# Designing a minibinder against a DUF1127 domain-containing protein

The target is a DUF1127 domain-containing protein from Alphaproteobacteria.

Target sequence: MLLSECLITYIPIIQFLIYQINKIIPTERKKMNFVYKYALNIASKYSRYRNNVSQEAELSHLSDKILQDIGVSRASIHSVIWK

Starting binder sequence: SKEEEVKLIVEIFRHAAKAMREAERVAKSGDEMSREEREREIKRIMEEAGEIVGYYIRRLLKVLEELEEEEEEEEQ

In silico complex, binder last:
Amino acid sequence: MLLSECLITYIPIIQFLIYQINKIIPTERKKMNFVYKYALNIASKYSRYRNNVSQEAELSHLSDKILQDIGVSRASIHSVIWK
Amino acid sequence: SKEEEVKLIVEIFRHAAKAMREAERVAKSGDEMSREEREREIKRIMEEAGEIVGYYIRRLLKVLEELEEEEEEEEQ
């Protein structure tokens, strides 16, 4: 899933986060760029979290044979995804 | 730590998303609530969520400050 597609899906949540961050951080004009950037960073990192969960689930359903073919042991799936 | 950063980000987003879903449900309750009652309930939901999310945001800011200090020390 592309980052931009994920951010579009989360727009109402991002707006809510901007509002909450702005209440915590002083509202100086230089700080407003920080608030916006920070909210987007949170959303981006959450999107990566969701992708990791999905990829781990997909790998976990593969047979041991297929995992071996791609060079991943079943025991290492978690660490490979969440490195 | 970066593990704590990820955990806090997940909590922030989960609580925000839960609040959005609850507010949407109230907005769609139609004939069971008046417009004024819906607006009051949505405000309550968002305010309660703001307190929870604000708590996690404050914790996240402290974690990010600690990580920035570690980077500065490593550059020296």

All structures and binding outcomes here are computed predictions, not measurements.

## 1. Leu60Tyr and Leu61Trp

Problem: What happens when Leu60Tyr and Leu61Trp put two aromatic rings on the binder's second helix?

Solution: The variant ranks far lower than the starting design, which remains the template. Both leucines rest against target Tyr38, and Leu60 also meets target Ile42. With the rings in place, no reliable binding arrangement emerges, perhaps because this patch lacks room for their combined bulk.

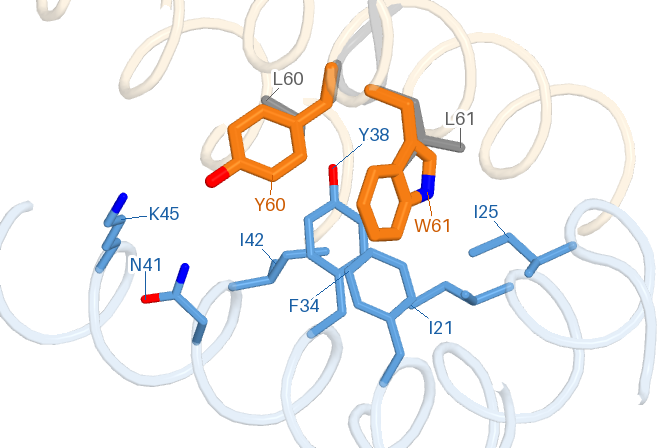
Leu60Tyr and Leu61Trp are overlaid on the template's pose near target Tyr38 and Ile42, with old side chains gray, new ones orange and target residues blue. Here and below, any dashes link polar atoms that lie close in one sampled model; only those that persist from model to model count as bonds in the text.

## 2. Val10Glu

Problem: How does a negative charge on the first helix, Val10Glu, affect the design?

Solution: It is predicted to be deleterious and is dropped. Binder Val10 lies against target Tyr49, whereas the glutamate variant cannot be placed with confidence. A carboxylate probably suits this aromatic surface less well than valine's nonpolar branches do.

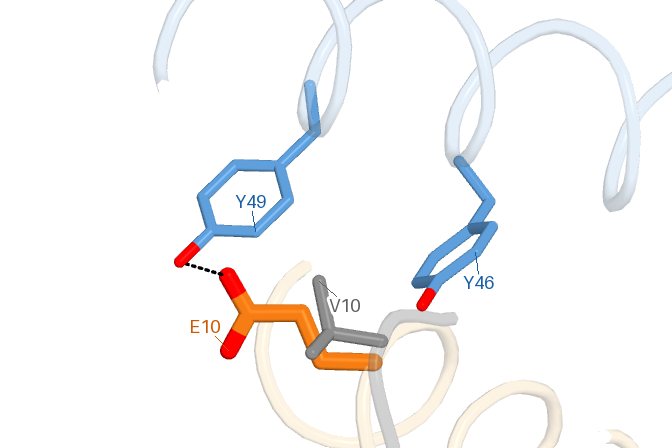
Val10Glu is shown with target Tyr46 and Tyr49.

## 3. Leu64Gln

Problem: What does the polar substitution Leu64Gln do on the second helix?

Solution: This variant is predicted to bind far worse, so leucine stays. Binder Leu64 touches target Tyr38, and with glutamine the complex becomes uncertain. This template appears to depend on that hydrophobic contact.

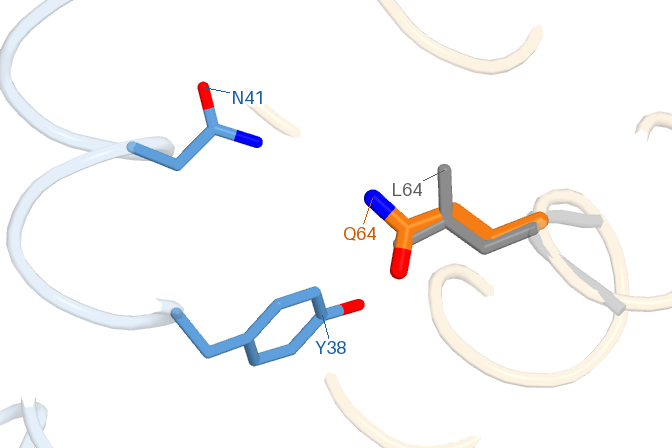
Leu64Gln is overlaid on the template's pose beside target Tyr38 and Asn41.

## 4. Glu5Lys

Problem: What follows from reversing a charge early in the first helix with Glu5Lys?

Solution: The design ranks far lower and is set aside. Binder Glu5 lies along target Lys45 and forms a salt bridge with it, while the variant has no dependable pose. Replacing an attraction with repulsion between two lysines is a likely cause.

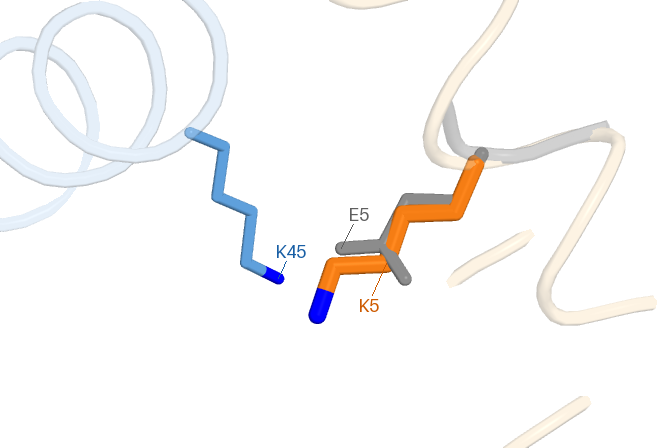
Glu5Lys is superimposed on the template's pose next to target Lys45.

## 5. Glu5Met and Ala16Met

Problem: How does the first helix respond to two flexible, nonpolar side chains, Glu5Met and Ala16Met?

Solution: Predicted binding is worse, and the template stands. The binder adopts a different pose: its position 5 leaves target Lys45 for Ile24, and its position 16 leaves target Phe16 for Tyr10, Ile13 and Ile14. Losing the salt bridge, crowding the alanine's site, or both could drive the move.

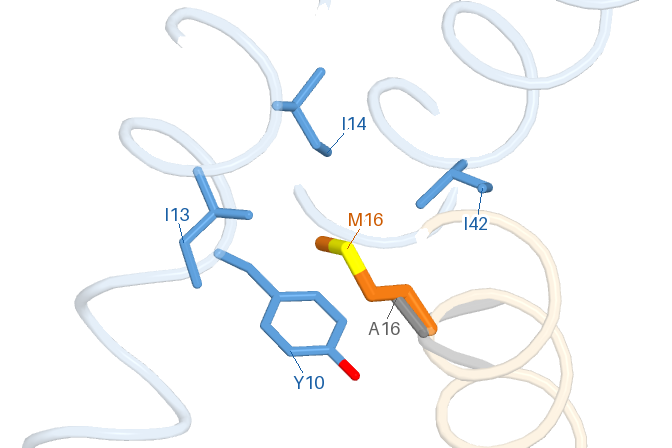
Ala16Met appears with target Tyr10, Ile13 and Ile14, with the old binder laid onto the new pose.

## 6. Ile9Phe and Ala17Arg

Problem: What is the effect of enlarging two first-helix residues through Ile9Phe and Ala17Arg?

Solution: The pair is predicted to be strongly deleterious and is discarded. Binder Ile9 fits against target Lys45 and Tyr46, while binder Ala17 only grazes target Ile13. The variant finds no convincing fit. A rigid ring may crowd the first site, or a long charged chain may disturb the nonpolar second one.

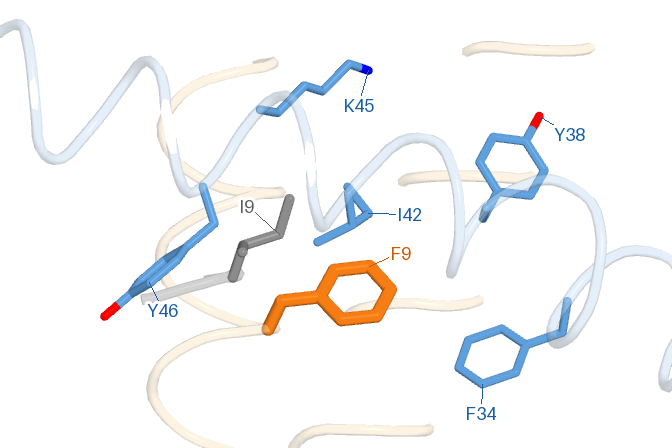
Ile9Phe is shown among target Ile42, Lys45 and Tyr46.

## 7. Arg14Asp, Lys28Arg and Glu65Lys

Problem: How does the design fare with Arg14Asp and Lys28Arg on the first helix and Glu65Lys on the second?

Solution: It ranks higher and becomes the template, with all three substitutions. None of the old residues holds a steady target contact, and neither Arg28 nor Lys65 gains one. Binder Asp14, however, hydrogen-bonds to target Tyr46, whose hydroxyl suits a carboxylate. That bond plausibly helps, though its effect cannot be separated from the other changes.

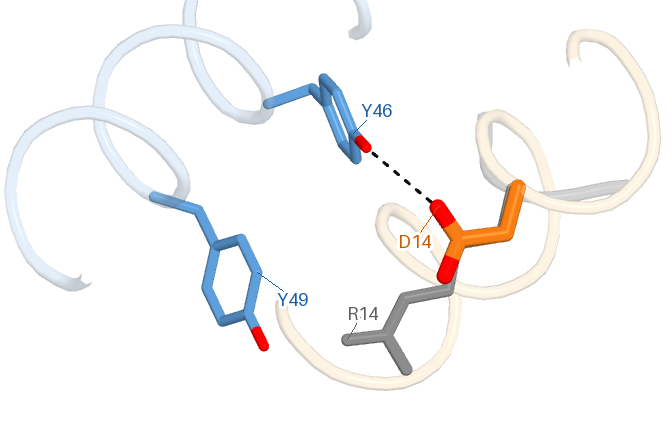
Arg14Asp is shown beside target Tyr46 and Tyr49.

## 8. Met20Tyr, Gly50Gln and Leu61Arg

Problem: What comes of combining first-helix Met20Tyr with second-helix Gly50Gln and Leu61Arg?

Solution: The combination ranks lower and is not kept. Binder position 20 trades target Phe16 for Pro12. Binder Gln50 leans on target Gln20, which glycine only brushes, and Arg61 keeps the leucine's contact with target Tyr38. Elsewhere, binder Ala17 gains target Ile13, but binder Ile12 loses target Leu17. Poorer hydrophobic coverage may outweigh the new contacts.

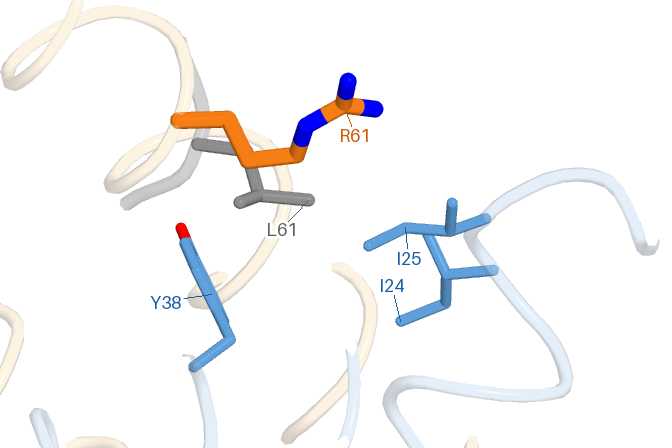
Leu61Arg is shown with target Ile24, Ile25 and Tyr38.

## 9. Ile9Val and Val10Gln

Problem: What if Ile9Val shortens one first-helix side chain while Val10Gln makes its neighbor polar?

Solution: The variant is predicted to bind far worse, leaving the template unchanged. Binder Ile9 spans target Ile42, Lys45 and Tyr46, and binder Val10 meets target Tyr49. After the substitutions, no trustworthy pose remains. Shorter reach and added polarity could each undermine this patch, the latter echoing Val10Glu.

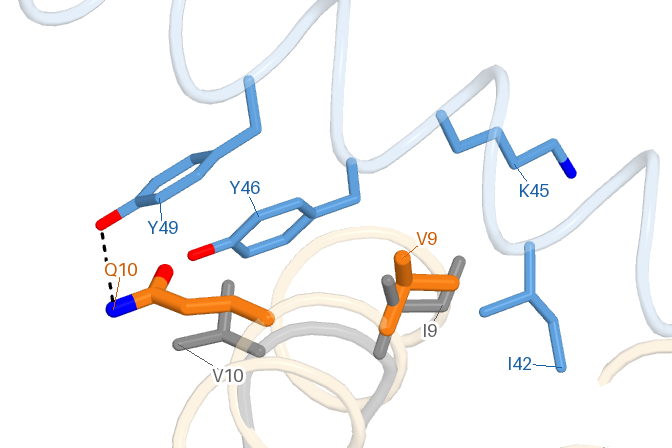
Ile9Val and Val10Gln appear with target Ile42, Lys45, Tyr46 and Tyr49.

## 10. Glu5Tyr

Problem: How does an aromatic side chain, Glu5Tyr, perform near the start of the first helix?

Solution: It ranks far lower, so glutamate is retained. Neutral tyrosine cannot reproduce the salt bridge from binder Glu5 to target Lys45, and the binder's placement becomes uncertain. Together with Glu5Lys, this suggests that the negative charge itself matters, beyond simply avoiding repulsion.

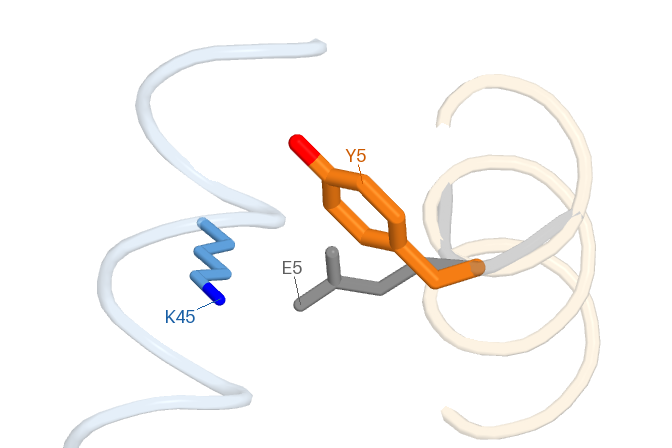
Glu5Tyr is overlaid on the template's pose by target Lys45.

## 11. Val6Leu and Met46Lys

Problem: What results from Val6Leu on the first helix together with Met46Lys on the second?

Solution: The pair is predicted to be beneficial, and both enter the template. Binder Leu6 keeps valine's contact with target Tyr49, while Lys46 only skims target Phe16, where methionine sits closely. Binder Val10, Ile12 and Ala17 gain target Tyr46, Ile42 and Ile13, respectively, although binder Phe13 loses target Leu17. The first helix may seat better overall, but neither substitution can take sole credit.

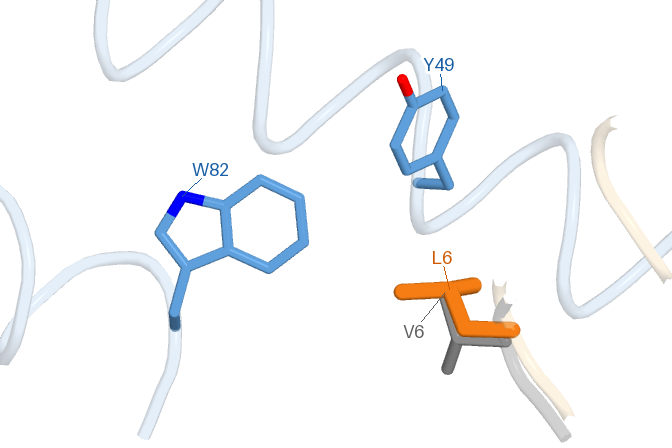
Val6Leu is shown with target Tyr49 and Trp82.

## 12. Glu5Ala, Leu6Val and Arg21Asp

Problem: Where do the first-helix substitutions Glu5Ala, Leu6Val and Arg21Asp leave the design?

Solution: It ranks far lower, and none is carried forward. In the template, binder Glu5 pairs with target Lys45, Leu6 meets target Tyr49, and Arg21 has no lasting target partner. The variant has no well-defined pose. Losing the salt bridge fits the earlier results at position 5, though the other substitutions may contribute.

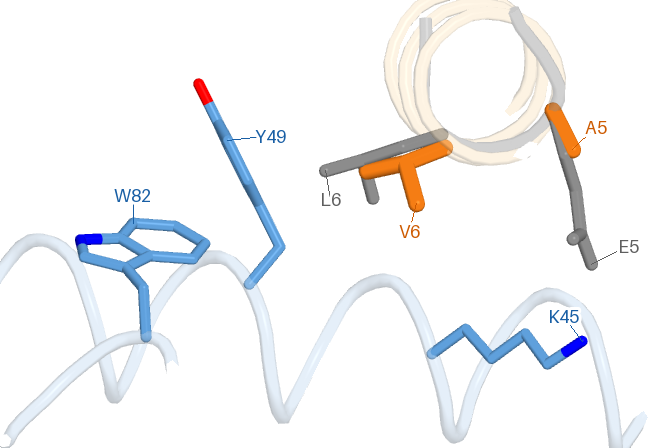
Leu6Val and Glu5Ala are laid onto the template's pose near target Lys45, Tyr49 and Trp82.

## 13. Leu6Trp, Val10Thr and Ile57Leu

Problem: How do first-helix Leu6Trp and Val10Thr combine with second-helix Ile57Leu?

Solution: The variant is predicted to bind worse and is dropped. Binder Trp6 reaches target Lys45 and Arg48 as well as Tyr49, while Thr10 keeps target Tyr49 but loses Tyr46. Binder Leu57 adds target Gln20 to Ile21 and Ile24.

Binder Leu60 and Leu64 also gain target Tyr38, and Leu61 gains target Ile24, yet binder Ile9 and Ile12 both lose target Ile42. The added contacts may not compensate for looser packing along the first helix.

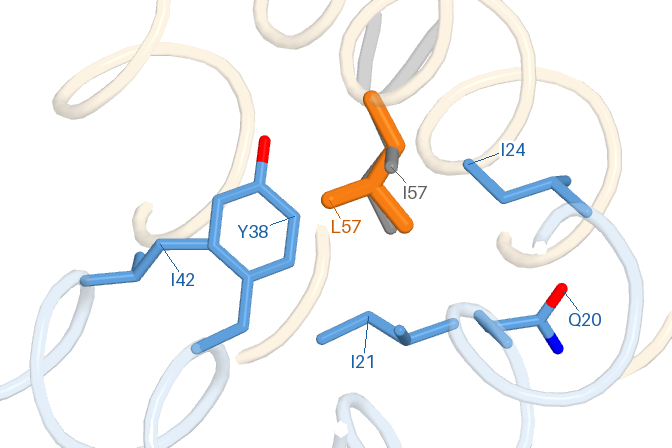
Ile57Leu appears among target Gln20, Ile21 and Ile24.

## 14. Phe13Pro and Asp14Tyr

Problem: What do Phe13Pro and Asp14Tyr do in the middle of the first helix?

Solution: They are predicted to be deleterious, and the template is retained. Binder Phe13 nestles among target Tyr10, Ile13, Ala43 and Tyr46. In the variant's altered pose, Pro13 instead meets target Val35, Tyr38 and Ala39. Binder position 14 loses its hydrogen bond to target Tyr46 and just grazes Tyr38. Proline removes the aromatic ring and tends to disrupt helices, which may explain the shift.

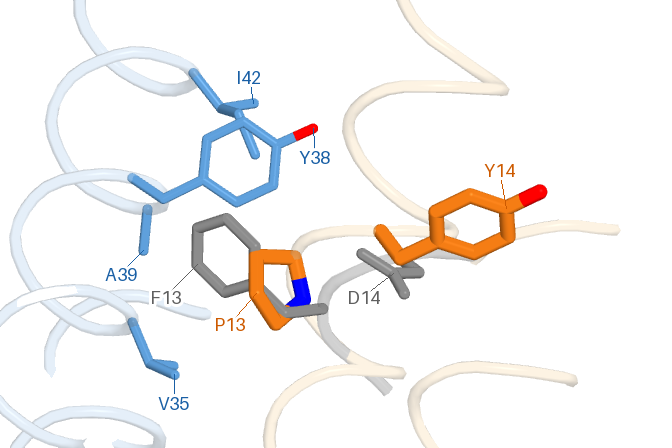
Phe13Pro and Asp14Tyr appear near target Val35, Tyr38 and Ala39, with the old binder laid onto the new pose.

## 15. Phe13Ala, Asp14Arg and Ala16Met

Problem: What happens when Phe13Ala, Asp14Arg and Ala16Met redistribute bulk and charge along the first helix?

Solution: Predicted binding is far worse, so all three are discarded. No credible complex forms. Alanine lacks the ring of binder Phe13, arginine replaces the aspartate bonded to target Tyr46, and methionine adds bulk where binder Ala16 meets target Phe16. Any of these could be responsible.

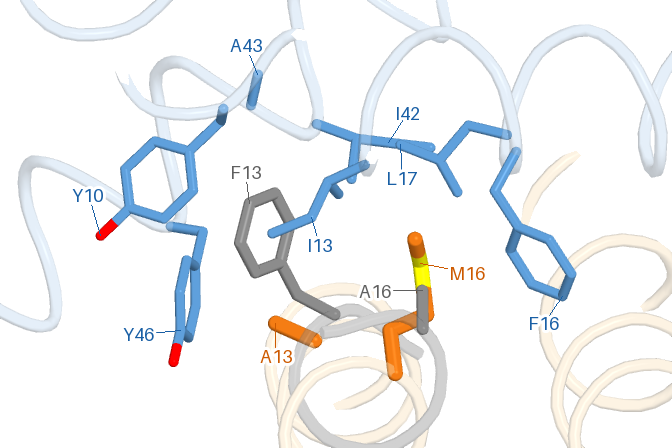
Phe13Ala and Ala16Met are shown with target Tyr10, Ile13, Phe16 and Tyr46.

## 16. Leu64Gln

Problem: What does second-helix Leu64Gln do in the current template?

Solution: The variant ranks higher and is adopted. Here binder Leu64 has no steady target contact, whereas Gln64 lies against target Tyr38 and hydrogen-bonds to it. Binder Leu60 also gains target Tyr38, while binder Ile12 loses target Ile42.

In variant 3, the same substitution replaces a leucine that is touching the target and ranks far lower. Now there is apparently little packing to sacrifice, so the amide's hydrogen bond can be a net gain.

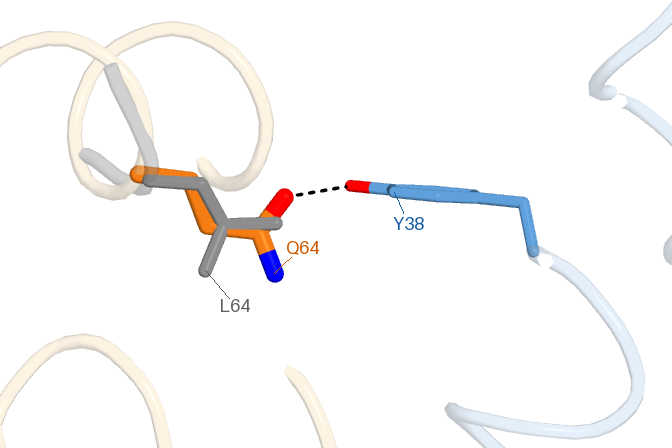
Leu64Gln is shown beside target Tyr38.

## The final design and what the target favors

Variant 16 is the best design overall. It carries Val6Leu, Arg14Asp, Lys28Arg, Met46Lys, Leu64Gln and Glu65Lys, ranks far higher than the start, and has a confidently predicted interface.

Final binder sequence: SKEEELKLIVEIFDHAAKAMREAERVARSGDEMSREEREREIKRIKEEAGEIVGYYIRRLLKVQKELEEEEEEEEQ

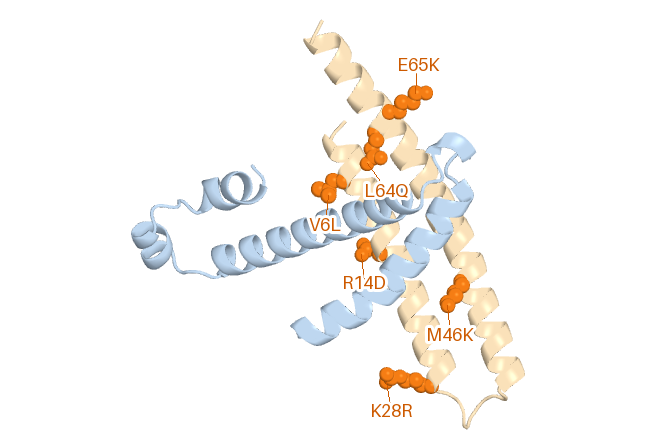
The whole final complex shows the target in pale blue, the binder in pale orange and side chains that differ from the start as orange spheres.

The predictions favor a hydrophobic face spanning both binder helices. On the first, Leu6, Ile9 and Val10 cover target Ile42, Lys45, Tyr46 and Tyr49, while aromatic Phe13 sits among target Tyr10, Ile13, Ala43 and Tyr46. Binder Ile12, Met20 and the small Ala16 and Ala17 cover the target's Pro12, Ile13, Phe16 and Leu17. On the second helix, aliphatic Val53, Ile57, Leu60 and Leu61 extend the face over target Phe16, Ile21, Ile24, Tyr38 and Ile42.

Around this face, the predictions favor matched polar partners: binder Glu5 for target Lys45, Asp14 for target Tyr46, and Gln64 for target Tyr38. Glu5 has the firmest support, since Asp14 is never tested alone and Gln64 depends on the surrounding sequence.

They disfavor removing the acid at binder position 5 or making position 10 polar. More tentatively, because these changes come in combinations, they also disfavor losing the ring at 13, resizing Ile9, enlarging Ala16 or Ala17, and placing bulky aromatics at both 60 and 61.